Interviewer: The target is the addiction module toxin RelE from Streptomycetaceae: MTADRPWSIDFPERLNEVFAHLSPGERHAIYDALKLLADDPRAGAEEPVTGAELRRQLTAPAEDSGGRVTILYRIHDDETRLELIWFLAGP

The starting design is a 68-residue minibinder: MTKKEVAEELERRLAEFVDQSHKETVELAEKTEGFSKKAYKKEIKKLAPQHVKKYSQIVAEMKEKYLQ

In silico complex, binder last:
Amino acid sequence: MTADRPWSIDFPERLNEVFAHLSPGERHAIYDALKLLADDPRAGAEEPVTGAELRRQLTAPAEDSGGRVTILYRIHDDETRLELIWFLAGP
Amino acid sequence: MTKKEVAEELERRLAEFVDQSHKETVELAEKTEGFSKKAYKKEIKKLAPQHVKKYSQIVAEMKEKYLQ
């Protein structure tokens, strides 16, 4: 089945600074969440602004810090692409 | 407001929020660069809830406008 590829993930450069300041465990938790979203983009909670395709995904607690990160992202159906918007450090 | 107008306003507000939050995060990282990693983590723990609160306010306000 060659047509069932995971969604591509657009990681804008502005996120690099925030990502670099997270703990190794927090970065790992984000990576795990992104794997889930690449397979099922609508797994994240929909924001209550209809039609915006804006969603949030809360990571599992990081193994090193216990911290959780909220991933803000948008779905681009026509491009089979997830646009990461921001990382919020906290529930 | 129409669905389109709400979506456009949300995009503008979200872009503004991300730009400001990024600026604040970079400034904090630069301010603590010469100090311990513990100092940075202490300060970011104070900043992060403020960003979550501001984001939540934007979403709540946009929800209010859509429902009217």
């Amino acid at each position: 089945m060659t047509a069932d590829r995971p969604w591509s993930i657009d990681f804008p450069e502005r996120l690099n600074e925030v990502f670099a300041h997270l703990s190794p465990g927090e970065r790992h938790a984000i990576y795990d969440a992104l794997k889930l979203l690449a397979d099922d983009p609508r797994a994240g909670a929909e924001e209550p602004v209809t039609g915006a395709e804006l969603r949030r995904q809360l990571t599992a607690p990081a193994e090193d810090s216990g911290g959780r990160v909220t991933i803000l992202y948008r779905i681009h159906d026509d491009e089979t692409r997830l646009e990461l918007i921001w990382f919020l450090a906290g529930p | 407001m129409t669905k389109k107008e709400v979506a456009e306003e949300l995009e503008r507000r979200l872009a503004e929020f991300v730009d400001q939050s990024h600026k604040e995060t970079v400034e904090l990282a630069e301010k603590t660069e010469g100090f311990s990693k513990k100092a940075y983590k202490k300060e970011i723990k104070k900043l992060a809830p403020q960003h979550v609160k501001k984001y939540s306010q934007i979403v709540a306000e946009m929800k209010e406008k859509y429902l009217q």

Where do they meet?

Designer: Two binder helices lie against a site built from the target's strands, including Leu54, Arg74, Trp86 and Leu88, a helix carrying Arg14 and His21, and a loop running through Glu47 to Thr50. All structures and binding effects here come from computation, not measurement. Each edit is made on the best design so far, the incumbent, and judged against it.

Interviewer: Does the A48S variant bind less well than the starting design?

Designer: No, it is predicted to bind about as well. Binder Ala48, on helix 2, only grazes target Ala89. Serine sits more snugly against that residue, but adding a small hydroxyl brings no clear benefit, so the start remains the incumbent.

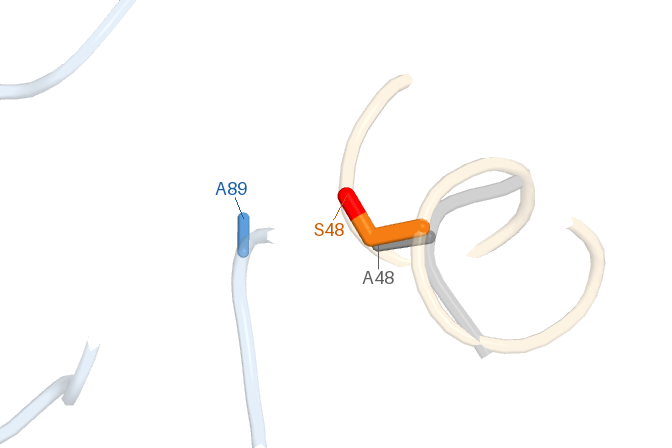
A48S beside target Ala89, with the old side chain in gray, the new one in orange and the target's residues in blue. Only one of the repeated predictions is pictured each time, with dashes for its possible hydrogen bonds; a bond that most other predictions lack is treated as absent in the text.

Interviewer: Is F17K a good or bad idea for binding?

Designer: A bad idea: predicted binding drops. Binder Phe17, on helix 1, rests against target Trp86 and Leu88. With lysine, the binder has no reliable placement, plausibly because a flexible, charged side chain suits that hydrophobic patch poorly. Phenylalanine stays.

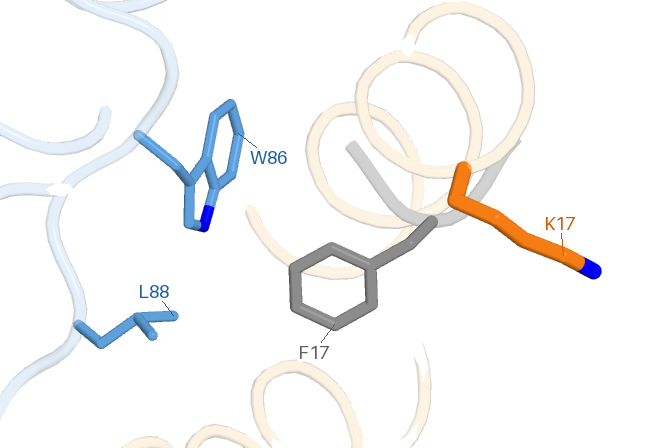
F17K with target Trp86 and Leu88.

Interviewer: What is the expected effect of Y55L?

Designer: It is expected to diminish binding. Binder Tyr55, on helix 2, hydrogen-bonds to target Glu47 and lies against target Leu72 and Leu88. Leucine offers neither the hydroxyl nor the broad ring, which may be why the binding arrangement becomes uncertain. The edit is dropped.

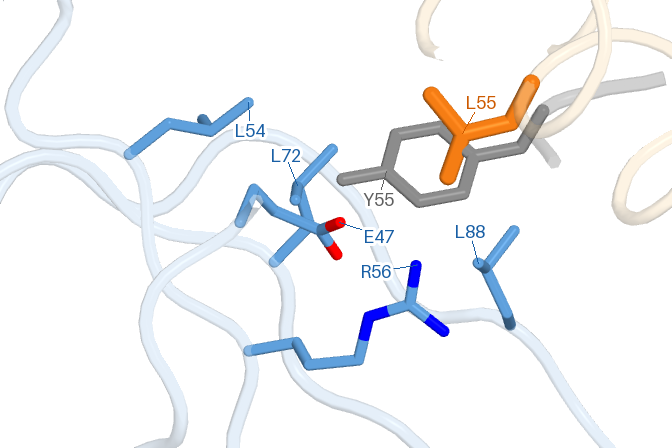
Y55L among target residues including Glu47, Leu72 and Leu88.

Interviewer: Would L10F strengthen the binder's grip?

Designer: Yes, the predicted grip is far stronger. Binder Leu10, on helix 1, touches target Val49; phenylalanine keeps that contact and also reaches target Leu54. The larger ring probably fills hydrophobic space between loop and strand. Farther away, binder Thr25 now meets target Glu17, and binder Ile44 meets target His21. This variant becomes the incumbent.

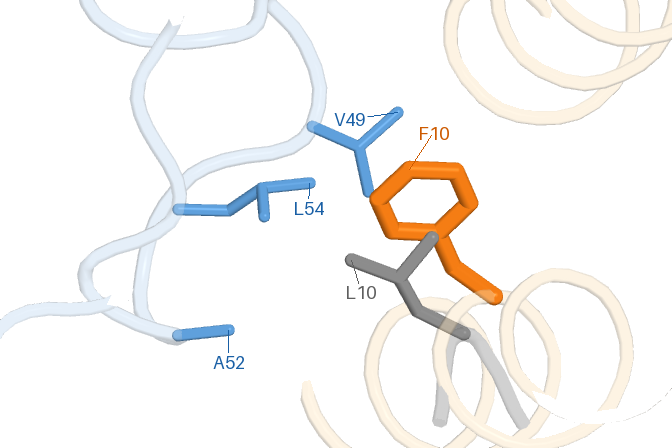
L10F with target Val49, Ala52 and Leu54.

Interviewer: Does adding F17V make it bind less well?

Designer: Yes, far less well in the prediction. Where binder Phe17 covers target Trp86 and Leu88, valine leaves no dependable picture of the complex. Being hydrophobic is apparently not enough: valine is much shorter, and its branching near the backbone is less favorable in a helix. The incumbent stands.

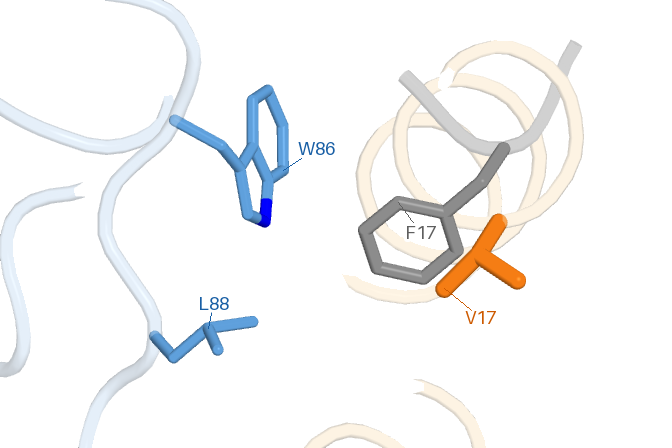
F17V with target Trp86 and Leu88.

Interviewer: K45R: good idea or bad?

Designer: Neither, really, as predicted binding holds steady. Binder position 45, on helix 2, makes no lasting contact with the target as lysine or arginine, and the charge is unchanged. Binder Met62 picks up a contact with target Val49, to no evident effect. The edit is not kept.

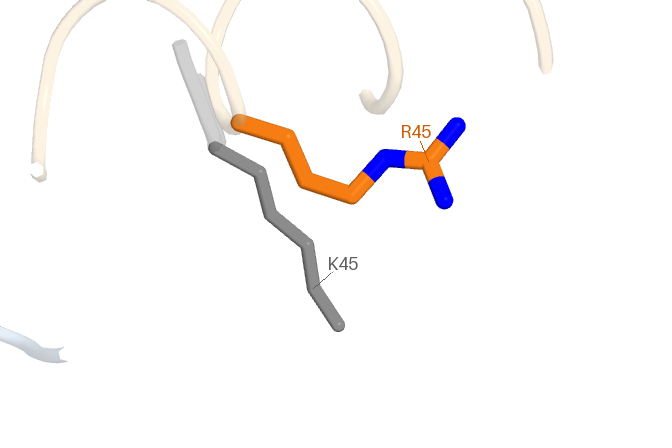
K45R, with no target residue near enough to be drawn.

Interviewer: Briefly, what should Y40K do to binding?

Designer: It is expected to have little effect. Binder Tyr40, on helix 2, leans on target His21 and hydrogen-bonds to it. Lysine keeps the contact without the bond, while binder Lys41 ends up near the similarly charged target Arg27 and binder Met62 touches target Val49. The hydrogen bond seems dispensable, but with no gain, tyrosine stays.

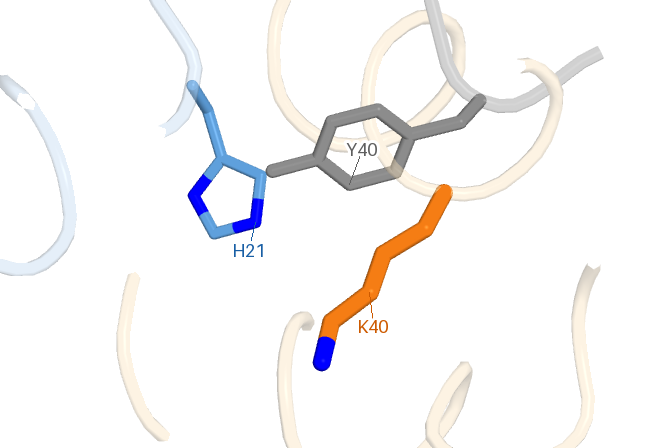
Y40K beside target His21.

Interviewer: Would S21V tighten the hold on the target?

Designer: No, it greatly weakens the predicted hold. Binder Ser21, on helix 1, sits against target Trp86, and the valine variant cannot be placed with confidence. One possible reason is that the space beside the tryptophan ring is too tight for a branched side chain. Serine is retained.

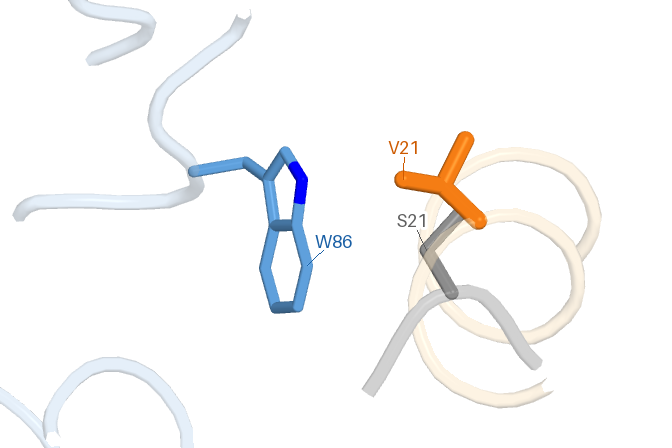
S21V beside target Trp86.

Interviewer: Does V18A bind less well than the incumbent?

Designer: Yes, its computed binding is weaker. Binder Val18, on helix 1, contacts target Arg14 and Trp86. Alanine keeps the arginine but trades the tryptophan for target Ile85, and binder Thr25 loses touch with the target's own Val18. New contacts, including a hydrogen bond from binder His22 to the backbone of target Arg14, apparently cannot replace the lost packing. Valine stays.

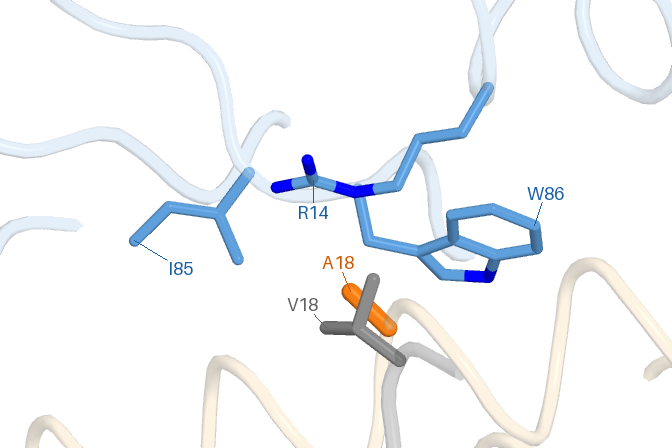
V18A with target Arg14, Ile85 and Trp86.

Interviewer: How about F17L, good or bad for binding?

Designer: Bad, with a large drop in predicted binding. Unlike binder Phe17, leucine holds neither target Trp86 nor Leu88. Packing also disappears between binder Ile44 and target His21, and between binder Tyr55 and target Glu47. Since lysine, valine and leucine all fall short, this patch seems to need the reach and flat face of a ring. The incumbent is unchanged.

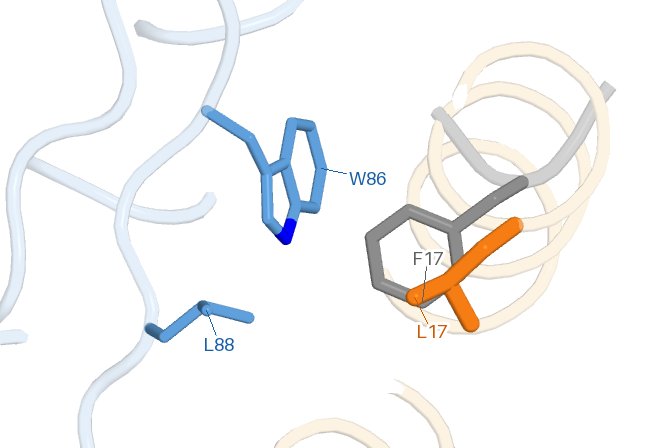
F17L with target Trp86 and Leu88.

Interviewer: What effect is expected from E11D?

Designer: Binding is expected to weaken. Binder Glu11, on helix 1, forms a salt bridge with target Arg74, and so does aspartate, but binder Phe17 loses its contact with target Trp86. Perhaps keeping the bridge with a shorter side chain shifts the helix, though the contacts do not establish that. Glutamate remains.

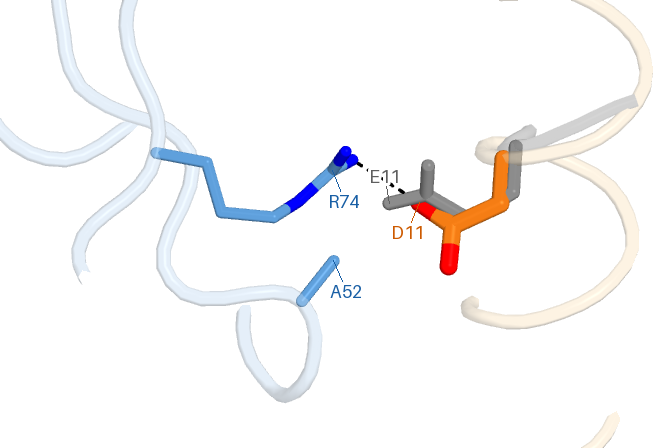
E11D with target Ala52 and Arg74.

Interviewer: Would K41Y give a firmer grip?

Designer: No, modelled binding stays roughly where it is. Binder Lys41, on helix 2, has no persistent partner on the target, and tyrosine merely brushes target His21. The ring probably buries too little surface to matter, and it is not carried forward.

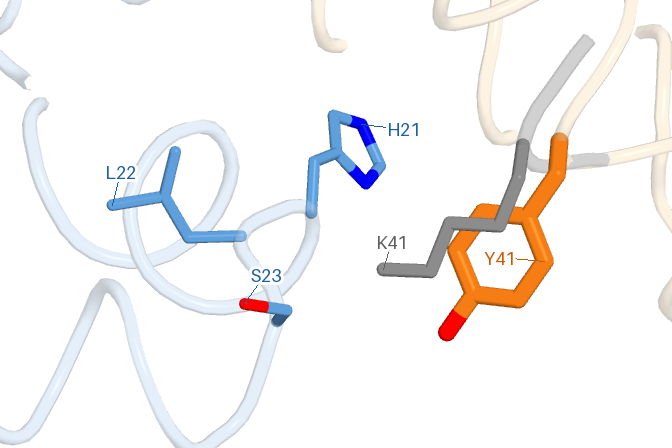
K41Y with target His21, Leu22 and Ser23.

Interviewer: Does the A48F variant bind less well than the incumbent?

Designer: No, it is predicted to bind better. Binder Ala48 reaches only target Ala89, whereas phenylalanine also reaches target Val18, His21 and Leu22. It appears to fill a largely hydrophobic space between the target's helix and strand that alanine and serine cannot span. Binder His22 also gains contact with target Glu17. The new incumbent is L10F/A48F.

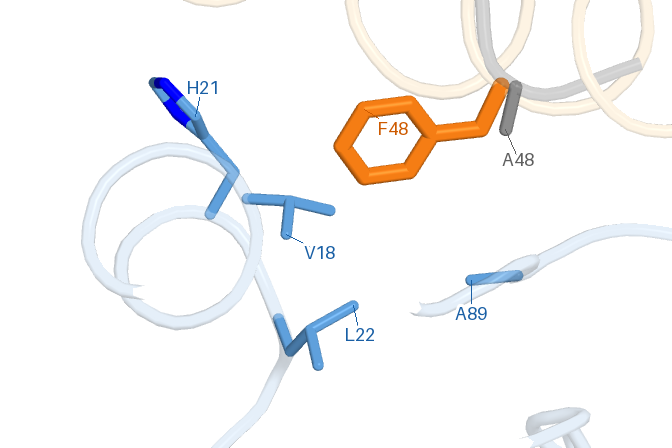
A48F with target Val18, His21, Leu22 and Ala89.

Interviewer: And F48D, a good idea or a bad one?

Designer: A bad one, since predicted affinity falls. Aspartate keeps only target Ala89 among the ring's partners, and binder His22 and Val26 both lose contact with target Glu17. Lost bulk could explain this, and a charge among hydrophobic neighbors may add to the cost. Binder Phe48 stays.

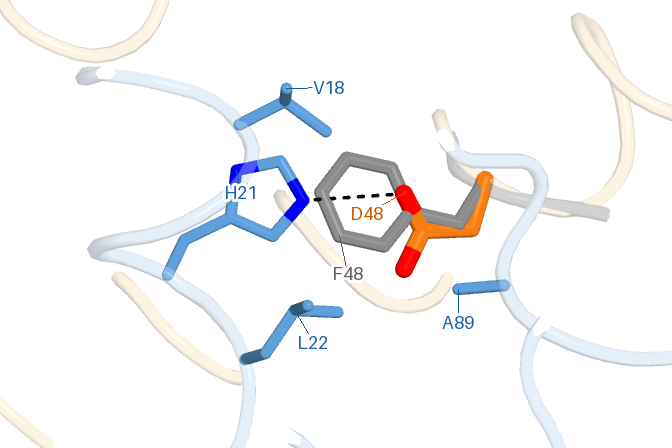
F48D with target Val18, His21, Leu22 and Ala89.

Interviewer: What is A29T expected to do?

Designer: It is expected to enhance binding. Binder Ala29, on helix 1, hardly reaches target His21, while threonine hydrogen-bonds to both target Glu17 and His21. A hydroxyl can donate and accept hydrogen bonds, which likely suits this polar pair. Binder Pro49 loses its contact with target Pro91, but the edit is kept, making L10F/A29T/A48F the incumbent.

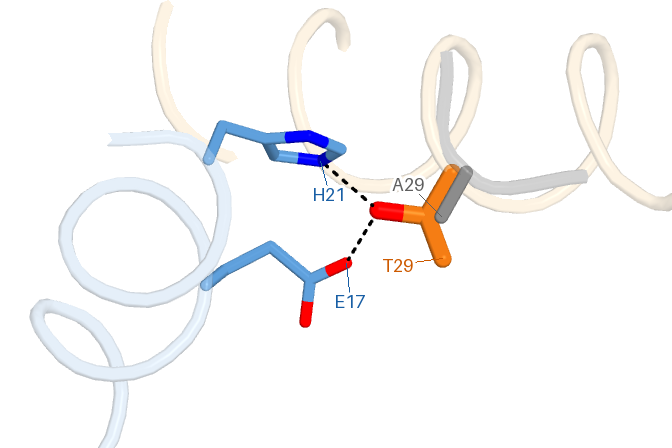
A29T with target Glu17 and His21.

Interviewer: Would Y66W strengthen binding?

Designer: No, predicted binding is about the same. Binder Tyr66, near the end of helix 2, lies against target Pro48 and Val49, and tryptophan keeps only the valine. Binder Val59 picks up target Pro48, while binder Phe10 loses target Thr50. The larger ring seems just to redistribute contacts along the loop, so tyrosine remains.

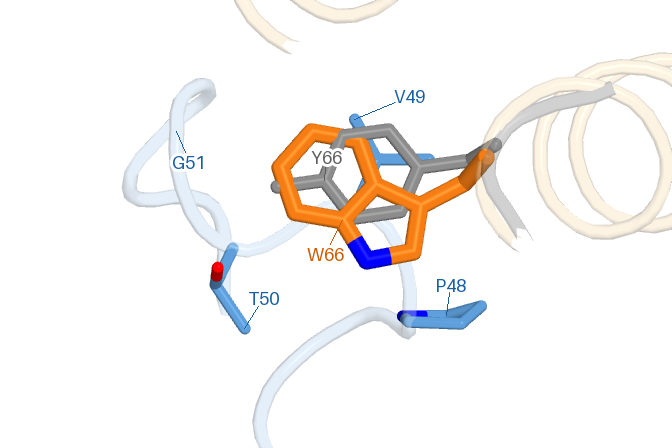
Y66W with target Pro48, Val49, Thr50 and Gly51.

Interviewer: Does T25K bind less well than the incumbent?

Designer: Yes, it is predicted to bind far less well. Binder Thr25, on helix 1, nestles against target Glu17 and Val18. Lysine instead hydrogen-bonds to the backbone of target His21 and forms a salt bridge with target Glu26. Binder Phe35 gains contact with target His21, but binder Val18, Val26 and Leu28 lose target Arg14, Glu17 and His21, respectively. The long side chain seems to unseat this stretch of helix, outweighing its new bonds. Threonine stays.

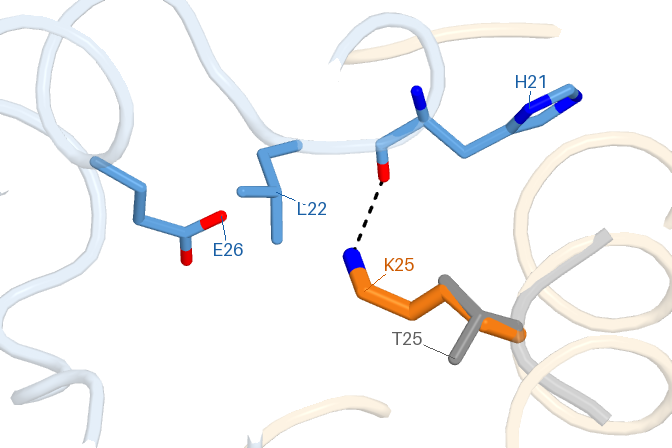
T25K with target His21, Leu22 and Glu26, the old binder overlaid on the new pose.

Interviewer: Which design ranks best overall?

Designer: L10F/A29T/A48F, which has a confidently modelled interface and is predicted to bind far better than the start. Its sequence is: MTKKEVAEEFERRLAEFVDQSHKETVELTEKTEGFSKKAYKKEIKKLFPQHVKKYSQIVAEMKEKYLQ

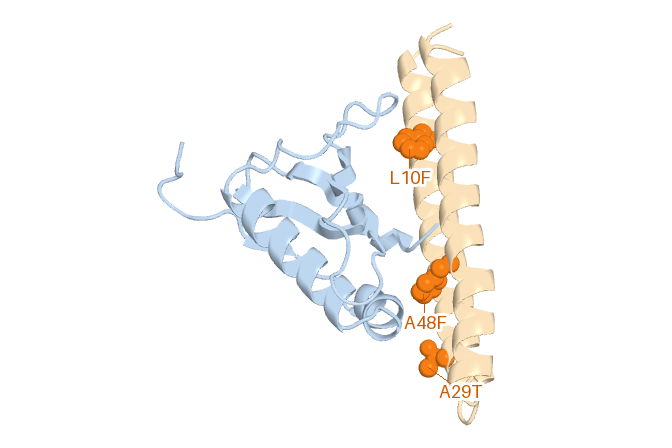
The whole final complex, with the target in pale blue, the binder in pale orange and the side chains changed by L10F/A29T/A48F as orange spheres.

Interviewer: So what does this target want from a binder?

Designer: The predictions favor aromatic rings on its hydrophobic patches: binder Phe10 at target Val49 and Leu54, binder Phe17 and Tyr55 around target Leu88, and binder Phe48 among target Val18, His21 and Ala89. They also favor polar groups with suitable reach: binder Glu11 to target Arg74, binder Thr29 to target Glu17 and His21, and the hydroxyl of binder Tyr55 to target Glu47. Along the middle of helix 1 they prefer compact side chains, with binder Val18 and Ser21 against target Trp86 and binder Thr25 against the target's helix.

They argue against swapping those rings for the aliphatic or charged residues tried, shortening binder Glu11 or Val18, or putting valine at binder position 21 or lysine at 25. The edits tried at binder positions 40, 41, 45 and 66 make little predicted difference. Extra bulk is favored where it reaches more of the target while leaving the neighboring packing in place.